Designing a minibinder against a PTS sugar transporter subunit IIA

The target is PTS sugar transporter subunit IIA from an unclassified Luteococcus.

Target sequence: MSTVQAPVAGTVRALPGVSDPVFAAEMVGSGAAVEPRPEKQQVTSPMDGTLVKVLPHAFIVHDGTAGVLVHIGINTVTLRGEGFDVLVEEKQQVTAGQPVVGWEPQVAVDHEMDTVVLVCQMETAPGAITPEGVDTEVEQGDPLFTTV

Starting minibinder: KKEKLRRFKALLIPLFGLPVPPDEELEDEEFDEEDWEELDKIIEKNGGIKGFKEDVEDLFEFFFGEDDEEGFEELKKFLKKNLKKLR

Folding the sequences together gives this model.
């Protein structure tokens, strides 16, 4: 079991309330969401591991037992990297709290996209994760949930 | 096993920009290299990633292993349904 840290500061939300039906149904996996602050920021890795996939809008870190998807905003794949600055290489080792992607949330806002950051433990059933502190503030690096 | 594959299929939508297909039963039709090329172009045209085939193959192999031929064939049937909708 590993602690998954908040990859951005903001307000913690439960996944079923987010605007994307795939994530709201926890189809990728259970987890949490964070409504981020509006400033330019860096999105960090939520745990130690290997970056199995790195895209401008999303990355997957895997610690050998659990994979965690960090997906930045909703429908942001269509921005084709605008507003994002990848700081790492795919397959690189990372530690929890290490910057992965630089991000300007205003770009998503300008395209009328939701900026919520989704943090899912892959291959987990709906309801498997109970995030700490729904509707409260977290700082980047604070515990968000524990892997199951 | 089936649940793991279902979650993988769902991942392709937000991660790679695969359009969501309608709920229809799939026919047993082959998904060949021409189908891969066509789907790749459609995804890229609609704002999805470039190189969809290679990324899907690499990610599938990581999660399911090199020898899961049955799982990959089921994935291709799902992609064929997706492609038929997009035509």
């Amino acid at each position: 079991m590993s602690t998954v840290q908040a990859p951005v500061a903001g307000t913690v939300r439960a996944l079923p309330g987010v605007s994307d039906p795939v994530f709201a149904a926890e189809m990728v996996g259970s987890g949490a969401a964070v409504e981020p602050r509006p400033e330019k920021q860096q999105v960090t890795s939520p745990m130690d591991g290997t970056l199995v996939k790195v895209l401008p809008h999303a990355f997957i870190v895997h610690d050998g037992t659990a994979g965690v998807l960090v997906h930045i905003g909703i429908n942001t794949v269509t921005l084709r990297g605008e507003g994002f600055d990848v700081l790492v290489e795919e397959k690189q080792q990372v530690t929890a709290g290490q910057p992965v992607v630089g991000w300007e949330p205003q770009v998503a806002v300008d395209h009328e996209m939701d900026t919520v950051v989704l943090v899912c433990q892959m291959e987990t059933a709906p309801g498997a994760i109970t995030p700490e502190g729904v509707d409260t503030e977290v700082e980047q690096g604070d515990p968000l949930f524990t892997t199951v | 096993k089936k649940e793991k594959l279902r979650r993988f299929k769902a991942l392709l939508i937000p991660l790679f920009g695969l359009p969501v297909p309608p709920d229809e039963e799939l026919e047993d039709e082959e998904f060949d290299e021409e189908d891969w090329e066509e789907l790749d172009k459609i995804i890229e045209k609609n704002g999805g990633i470039k190189g969809f085939k290679e990324d899907v193959e690499d990610l599938f192999e990581f999660f399911f292993g090199e020898d899961d031929e049955e799982g990959f064939e089921e994935l291709k049937k799902f992609l064929k349904k997706n492609l038929k909708k997009l035509r």

All structures and binding outcomes here are computed rather than measured.

The first candidate puts methionine in place of the binder's Arg7, and predicted binding is about the same. Arginine lies against the target's Glu123 and hydrogen bonds to the backbone of Thr124. Methionine gives up that bond but touches Val28 and Met122 as well as Glu123, so nonpolar contact may make up for the polar loss. The starting design remains the parent, the design on which the next substitutions are made.

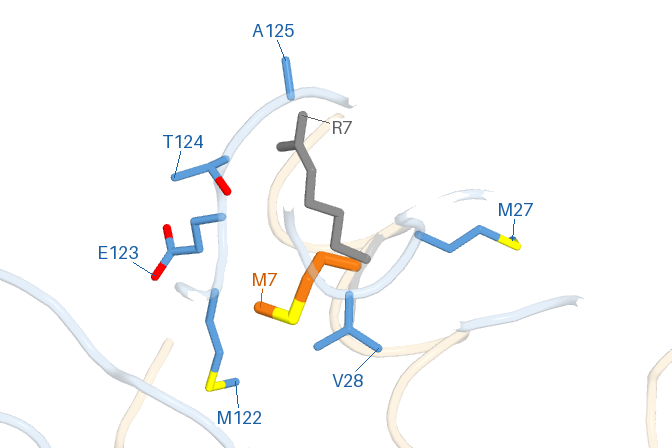
Methionine in place of Arg7 near the target's Val28, Met122, Glu123 and Thr124, with the old side chain gray, the new one orange and target residues blue. Only one of the repeated predictions is pictured each time, with dashes for its possible hydrogen bonds; some don't hold up in repeat predictions, and the text doesn't count them.

Next come arginine in place of Leu15, leucine in place of Phe62 and tyrosine in place of Phe63. This candidate is a far poorer predicted binder. In the parent, Leu15 rests on the target's Leu55, while the phenylalanines cover its Val52, His62 and Met122. The candidate cannot be placed reliably, so its contacts are unknown. A charge on a nonpolar patch is a plausible problem, though any of the substitutions could contribute.

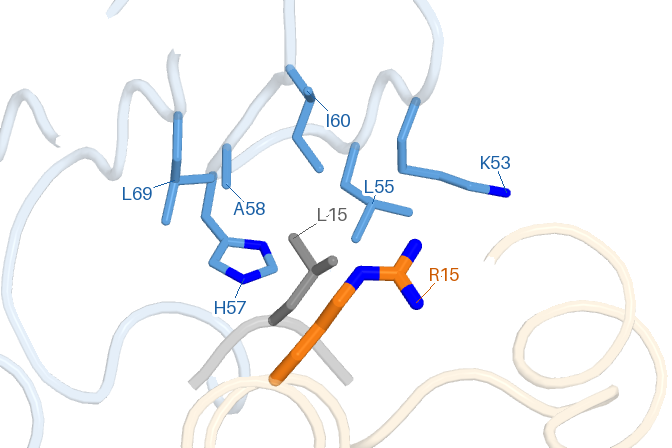
Arginine in place of Leu15, laid onto the parent's pose near the target's Leu55, His57 and Ile60.

With asparagine in place of Leu15 and leucine in place of Phe16, the binder is predicted to bind far more weakly. Both original residues, in the first helix, contact the target's Leu55, and Phe16 also reaches Lys53. Again no trustworthy pose emerges. Both candidates that make position 15 polar suggest a need for a hydrophobic side chain there, but neither tests it alone.

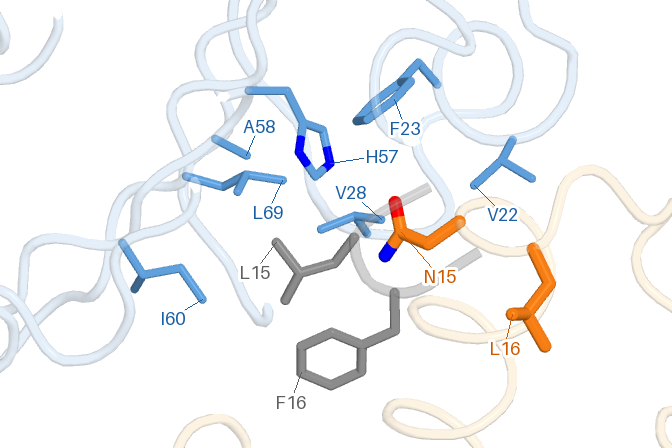
Asparagine in place of Leu15 and leucine in place of Phe16, laid onto the parent's pose near the target's His57, Ala58 and Ile60.

Serine in place of Gly48, together with glutamate in place of Phe62, makes a better predicted binder. In a binder loop, glycine's backbone hydrogen bond to the target's Arg80 gives way to serine packing against that residue. In the third helix, glutamate keeps phenylalanine's contact with the target's Val52 but loses its His62. An aromatic ring at binder position 62 thus seems dispensable, although the contacts do not reveal which substitution helps. This candidate becomes the parent.

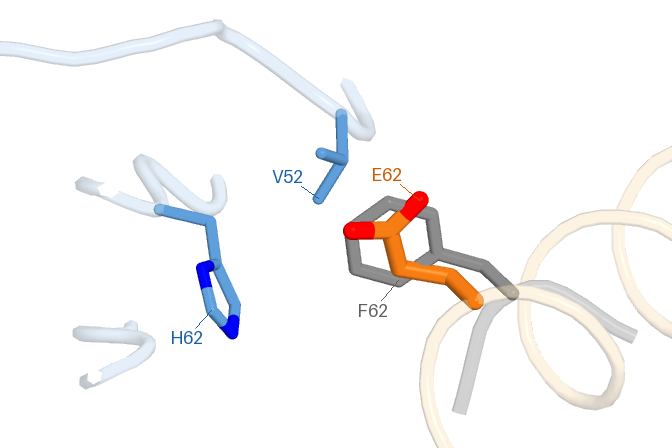
Glutamate in place of Phe62 beside the target's Val52 and His62.

The calculation strongly disfavors the combination of isoleucine in place of Arg7, tyrosine in place of Ile13 and aspartate in place of Asn46. In this parent, Arg7 hydrogen bonds to the target backbone at Glu26, Met27 and Thr124, whereas isoleucine only packs against Val28 and Glu123. Tyr13 swaps a faint touch on the target's Val22 for a hydrogen bond to Asn75, and Asp46 merely grazes Arg80. Meanwhile the binder's Leu11 loses the target's Ile60 and Leu69. Since methionine is tolerated at position 7, disturbed hydrophobic packing may matter more than arginine's lost bonds.

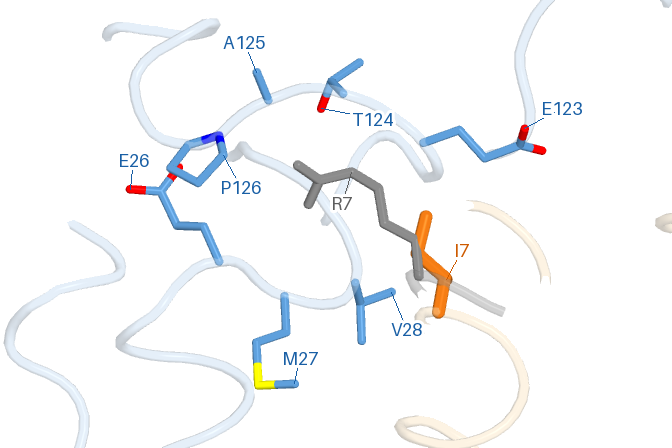
Isoleucine in place of Arg7 among the target's Glu26, Met27, Val28, Glu123 and Thr124.

Lysine in place of Ile49 is predicted to bind more weakly. Isoleucine, in the loop after the second helix, sits against the target's Leu55. Lysine instead forms a salt bridge with Glu89, and the binder's Glu44, Lys45 and Ser48 lose their contacts with the target's Arg80. The new charge pair apparently cannot repay the loss of a hydrophobic anchor and the contacts around it.

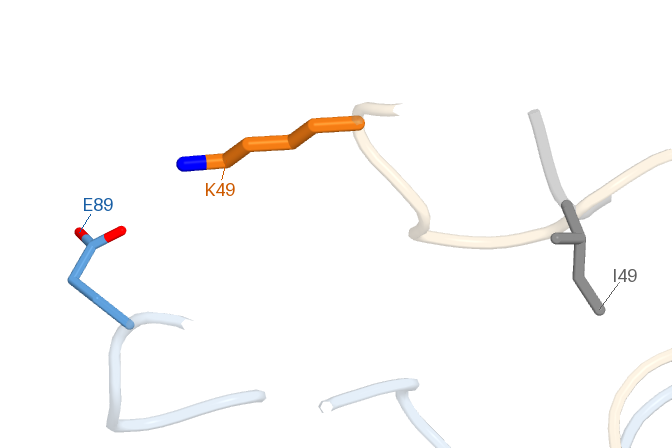
Lysine in place of Ile49 near the target's Glu89, with the parent laid onto the new pose.

Glutamine in place of Asp55 is favored by the calculation. Aspartate, in the third helix, makes a salt bridge with the target's Lys53 but also lies close to the negatively charged Glu90. Neutral glutamine hydrogen bonds to Lys53, probably keeping a useful interaction while removing the repulsion. The substitution is carried into the new parent.

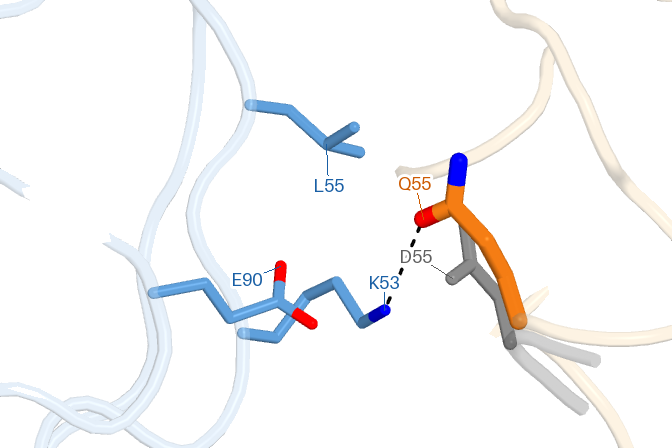
Glutamine in place of Asp55 near the target's Lys53, Leu55 and Glu90.

A candidate with methionine in place of Arg7, valine in place of Pro14 and isoleucine in place of Gly47 is predicted to bind more tightly. Met7 again trades hydrogen bonds for contact with the target's Val28 and Met122. Val14 keeps proline's contacts with the target's Phe23 and His71 and adds Val22, though a backbone bond to His57 goes. Ile47 settles against the target's Val77, which glycine hardly reaches.

Elsewhere, the binder's Lys4 gains a salt bridge with Glu123, and its Asn46 a backbone bond to Arg80. Fuller coverage of nonpolar surface is a likely reason for the gain. Methionine alone made little difference in an earlier parent, but the credit here cannot be divided. All three substitutions pass to the new parent.

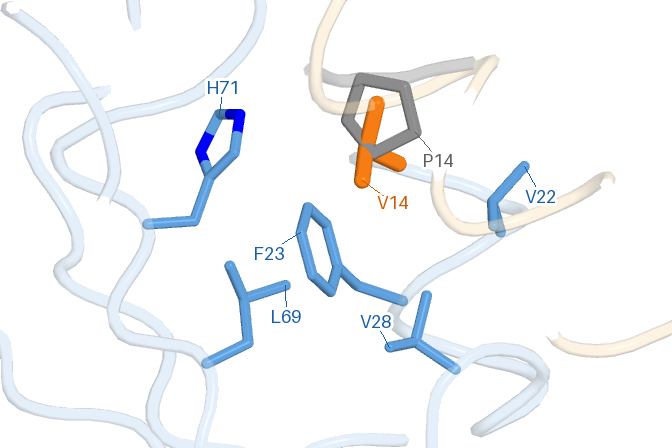
Valine in place of Pro14 beside the target's Val22, Phe23 and His71.

Histidine in place of Lys45, aspartate in place of Glu62 and leucine in place of Phe63 together give a poorer predicted binder. His45 only brushes the target's Arg80, losing the backbone hydrogen bond that lysine makes. The shorter Asp62 leaves the target's Val52 for a salt bridge with Lys91, while Leu63 keeps the contact with Met122. The losses at positions 45 and 62 look the likelier causes.

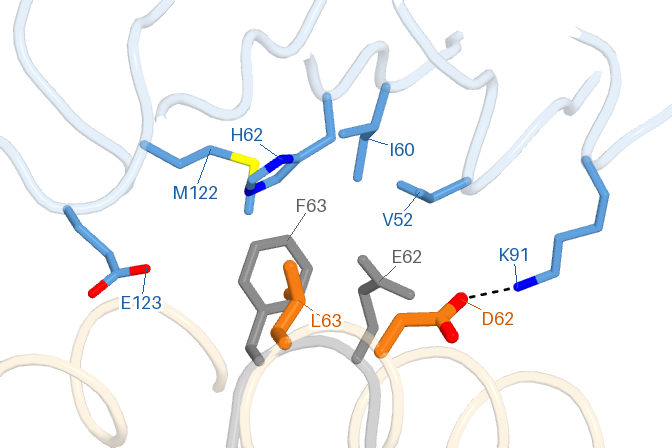
Leucine in place of Phe63 and aspartate in place of Glu62 near the target's Val52, Lys91 and Met122.

Predicted binding is far weaker with glycine in place of Asn46 and alanine in place of Gln55. Gly46 loses the backbone bond to the target's Arg80, perhaps because glycine loosens the second helix, and alanine cannot make glutamine's hydrogen bond to Lys53. The binder's Ser48 also leaves Arg80, and its Pro22 leaves the target's Met27. Either substitution could be responsible.

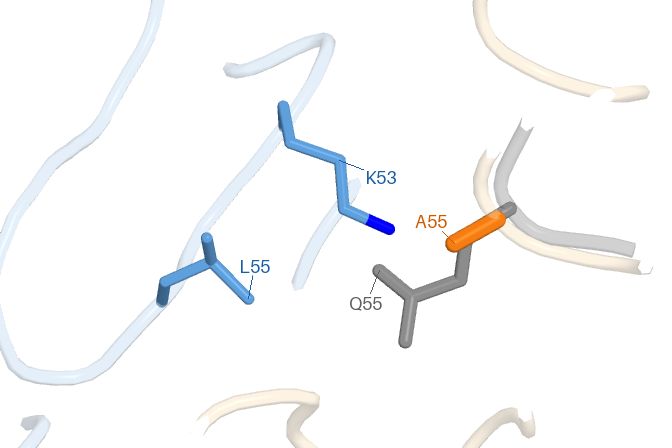
Alanine in place of Gln55 near the target's Lys53 and Leu55.

Glutamine in place of Phe16, paired with arginine in place of Glu62, is strongly disfavored by the calculation. Phe16 only skims the target's Leu55 and Val77 in this parent, and glutamine skims just Val77. Arg62 nearly loses Val52 and brings positive charge to the region of the target's Lys91. The binder's Val14 also stops packing against His71. Charge reversal or a less well supported first helix could explain the result.

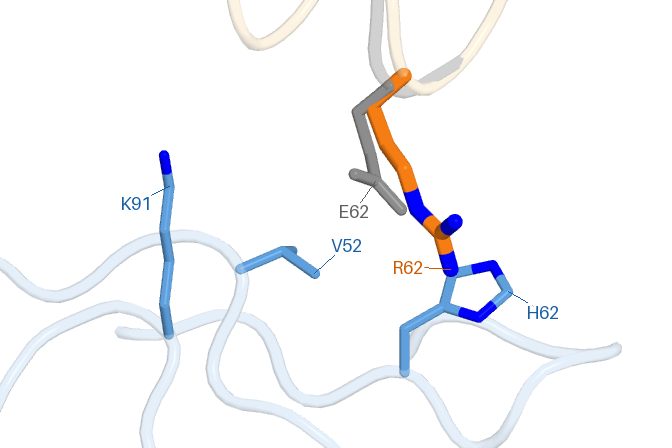
Arginine in place of Glu62 near the target's Val52, His62 and Lys91.

Histidine in place of Asn46 yields a poorer predicted binder. Both residues make the backbone hydrogen bond to the target's Arg80, so the local contacts do not explain the difference. The binder's Pro22 does lose the target's Met27, which may reflect a small shift in the overall fit.

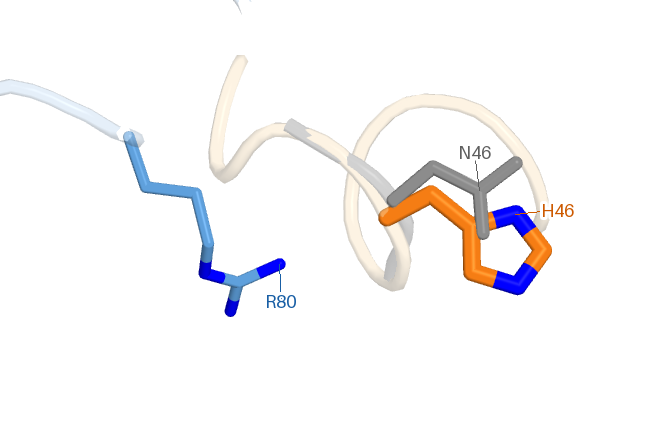
Histidine in place of Asn46 beside the target's Arg80.

With threonine in place of Glu62 and leucine in place of Phe63, the calculation shows no clear preference, and the parent stays. Threonine preserves the contact with the target's Val52, and leucine the one with Met122. Holding Val52 may matter more than a negative charge at position 62. Since Leu63 is tolerated here, it is also a less likely cause of the earlier decline with His45 and Asp62.

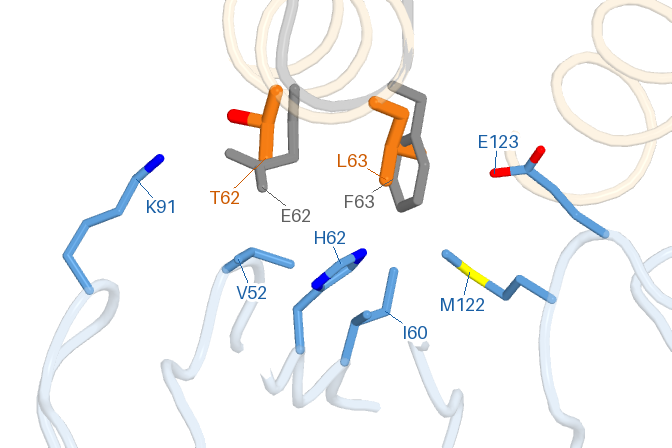
Leucine in place of Phe63 and threonine in place of Glu62 near the target's Val52, His62 and Met122.

Isoleucine in place of Val14, combined with leucine in place of Phe63, is predicted to bind about as tightly as the parent, which is retained. Ile14 meets the target's Val22, Phe23 and His71 just as valine does, including the backbone bond to His71. Leu63 again rests on Met122. Both sites seem to accept similar hydrophobic residues.

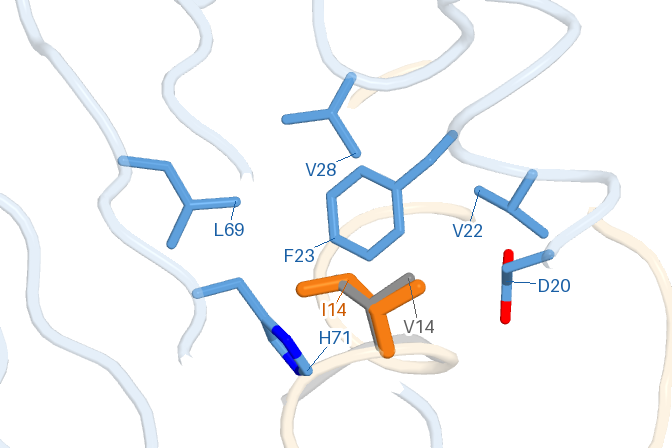
Isoleucine in place of Val14 near the target's Val22, Phe23 and His71.

Glutamate in place of Lys4 and leucine in place of Ala10 produce a candidate predicted to bind more weakly. Glu4 turns the salt bridge with the target's Glu123 into a meeting of like charges. Leu10 keeps alanine's contact with the target's Met27 and adds Val22, but the binder's Leu11 loses Leu69 and its Pro22 loses Met27. Repulsion is a plausible cause, as is displacement by the bulkier leucine.

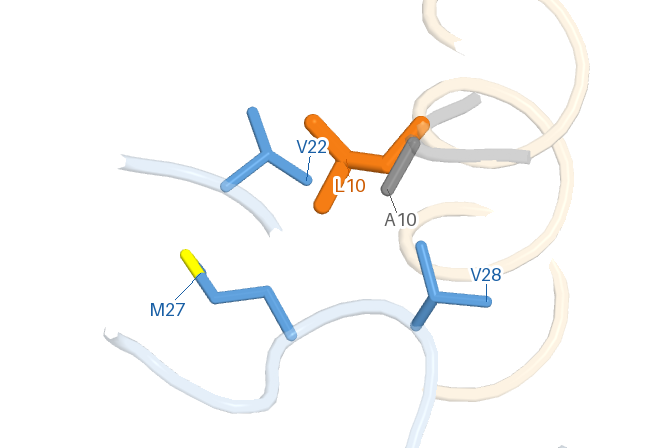
Leucine in place of Ala10 beside the target's Val22, Met27 and Val28.

On its own, isoleucine in place of Val14 leaves predicted binding essentially unchanged, and the parent is kept. The contacts with the target's Val22, Phe23 and His71 persist, and the extra carbon brings no evident benefit. The similar result with Leu63 present suggests that each of these substitutions is close to neutral.

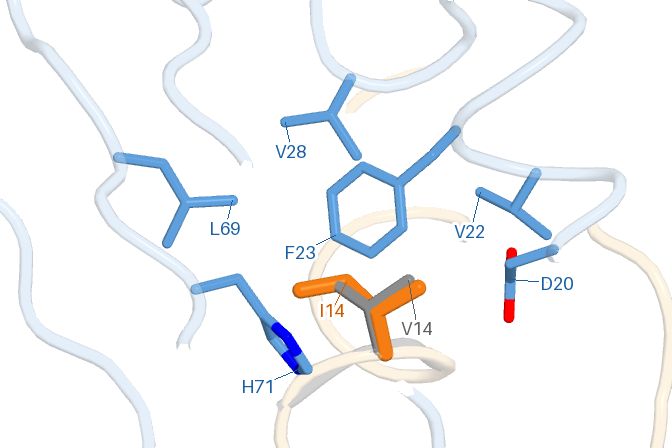
Isoleucine in place of Val14 among the target's Val22, Phe23, Leu69 and His71.

The best design overall carries Met7, Val14, Ile47, Ser48, Gln55 and Glu62. It is a far better predicted binder than the starting design, and its interface is modelled with confidence.

Final sequence: KKEKLRMFKALLIVLFGLPVPPDEELEDEEFDEEDWEELDKIIEKNISIKGFKEQVEDLFEEFFGEDDEEGFEELKKFLKKNLKKLR

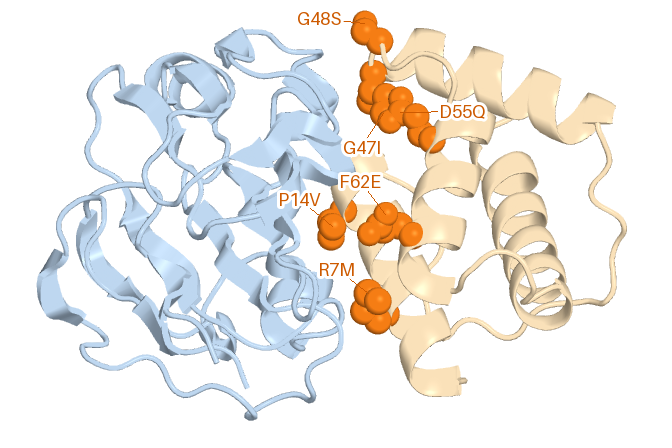
The whole final complex, with the target pale blue, the binder pale orange and side chains that differ from the start as orange spheres.

For this target, the predictions favor a hydrophobic face on the binder's first helix. Met7 covers the target's Val28 and Met122, Leu11 its Ile60 and Leu69, valine or isoleucine at position 14 its Val22, Phe23 and His71, and Leu15 its Leu55. Further along the binder, Ile47 meets the target's Val77, Ile49 meets Leu55, and phenylalanine or leucine at position 63 meets Met122.

Around that nonpolar contact, the predictions favor polar residues suited to their neighbors: binder Lys4 opposite the target's Glu123, neutral Gln55 by Lys53 and Glu90, and glutamate or threonine at position 62 against Val52. The binder's Lys45, Asn46 and Ser48 hold the target's Arg80, the first two through their backbones.

The clearest things to avoid, each disfavored by the calculation in a single substitution, are lysine at binder position 49, aspartate at 55 and histidine at 46. Polar residues at 15, glutamate at 4 and arginine at 62 are also suspect, though they appear only in combinations. A salt bridge is not automatically an advantage here, especially when it costs hydrophobic packing or brings like charges together.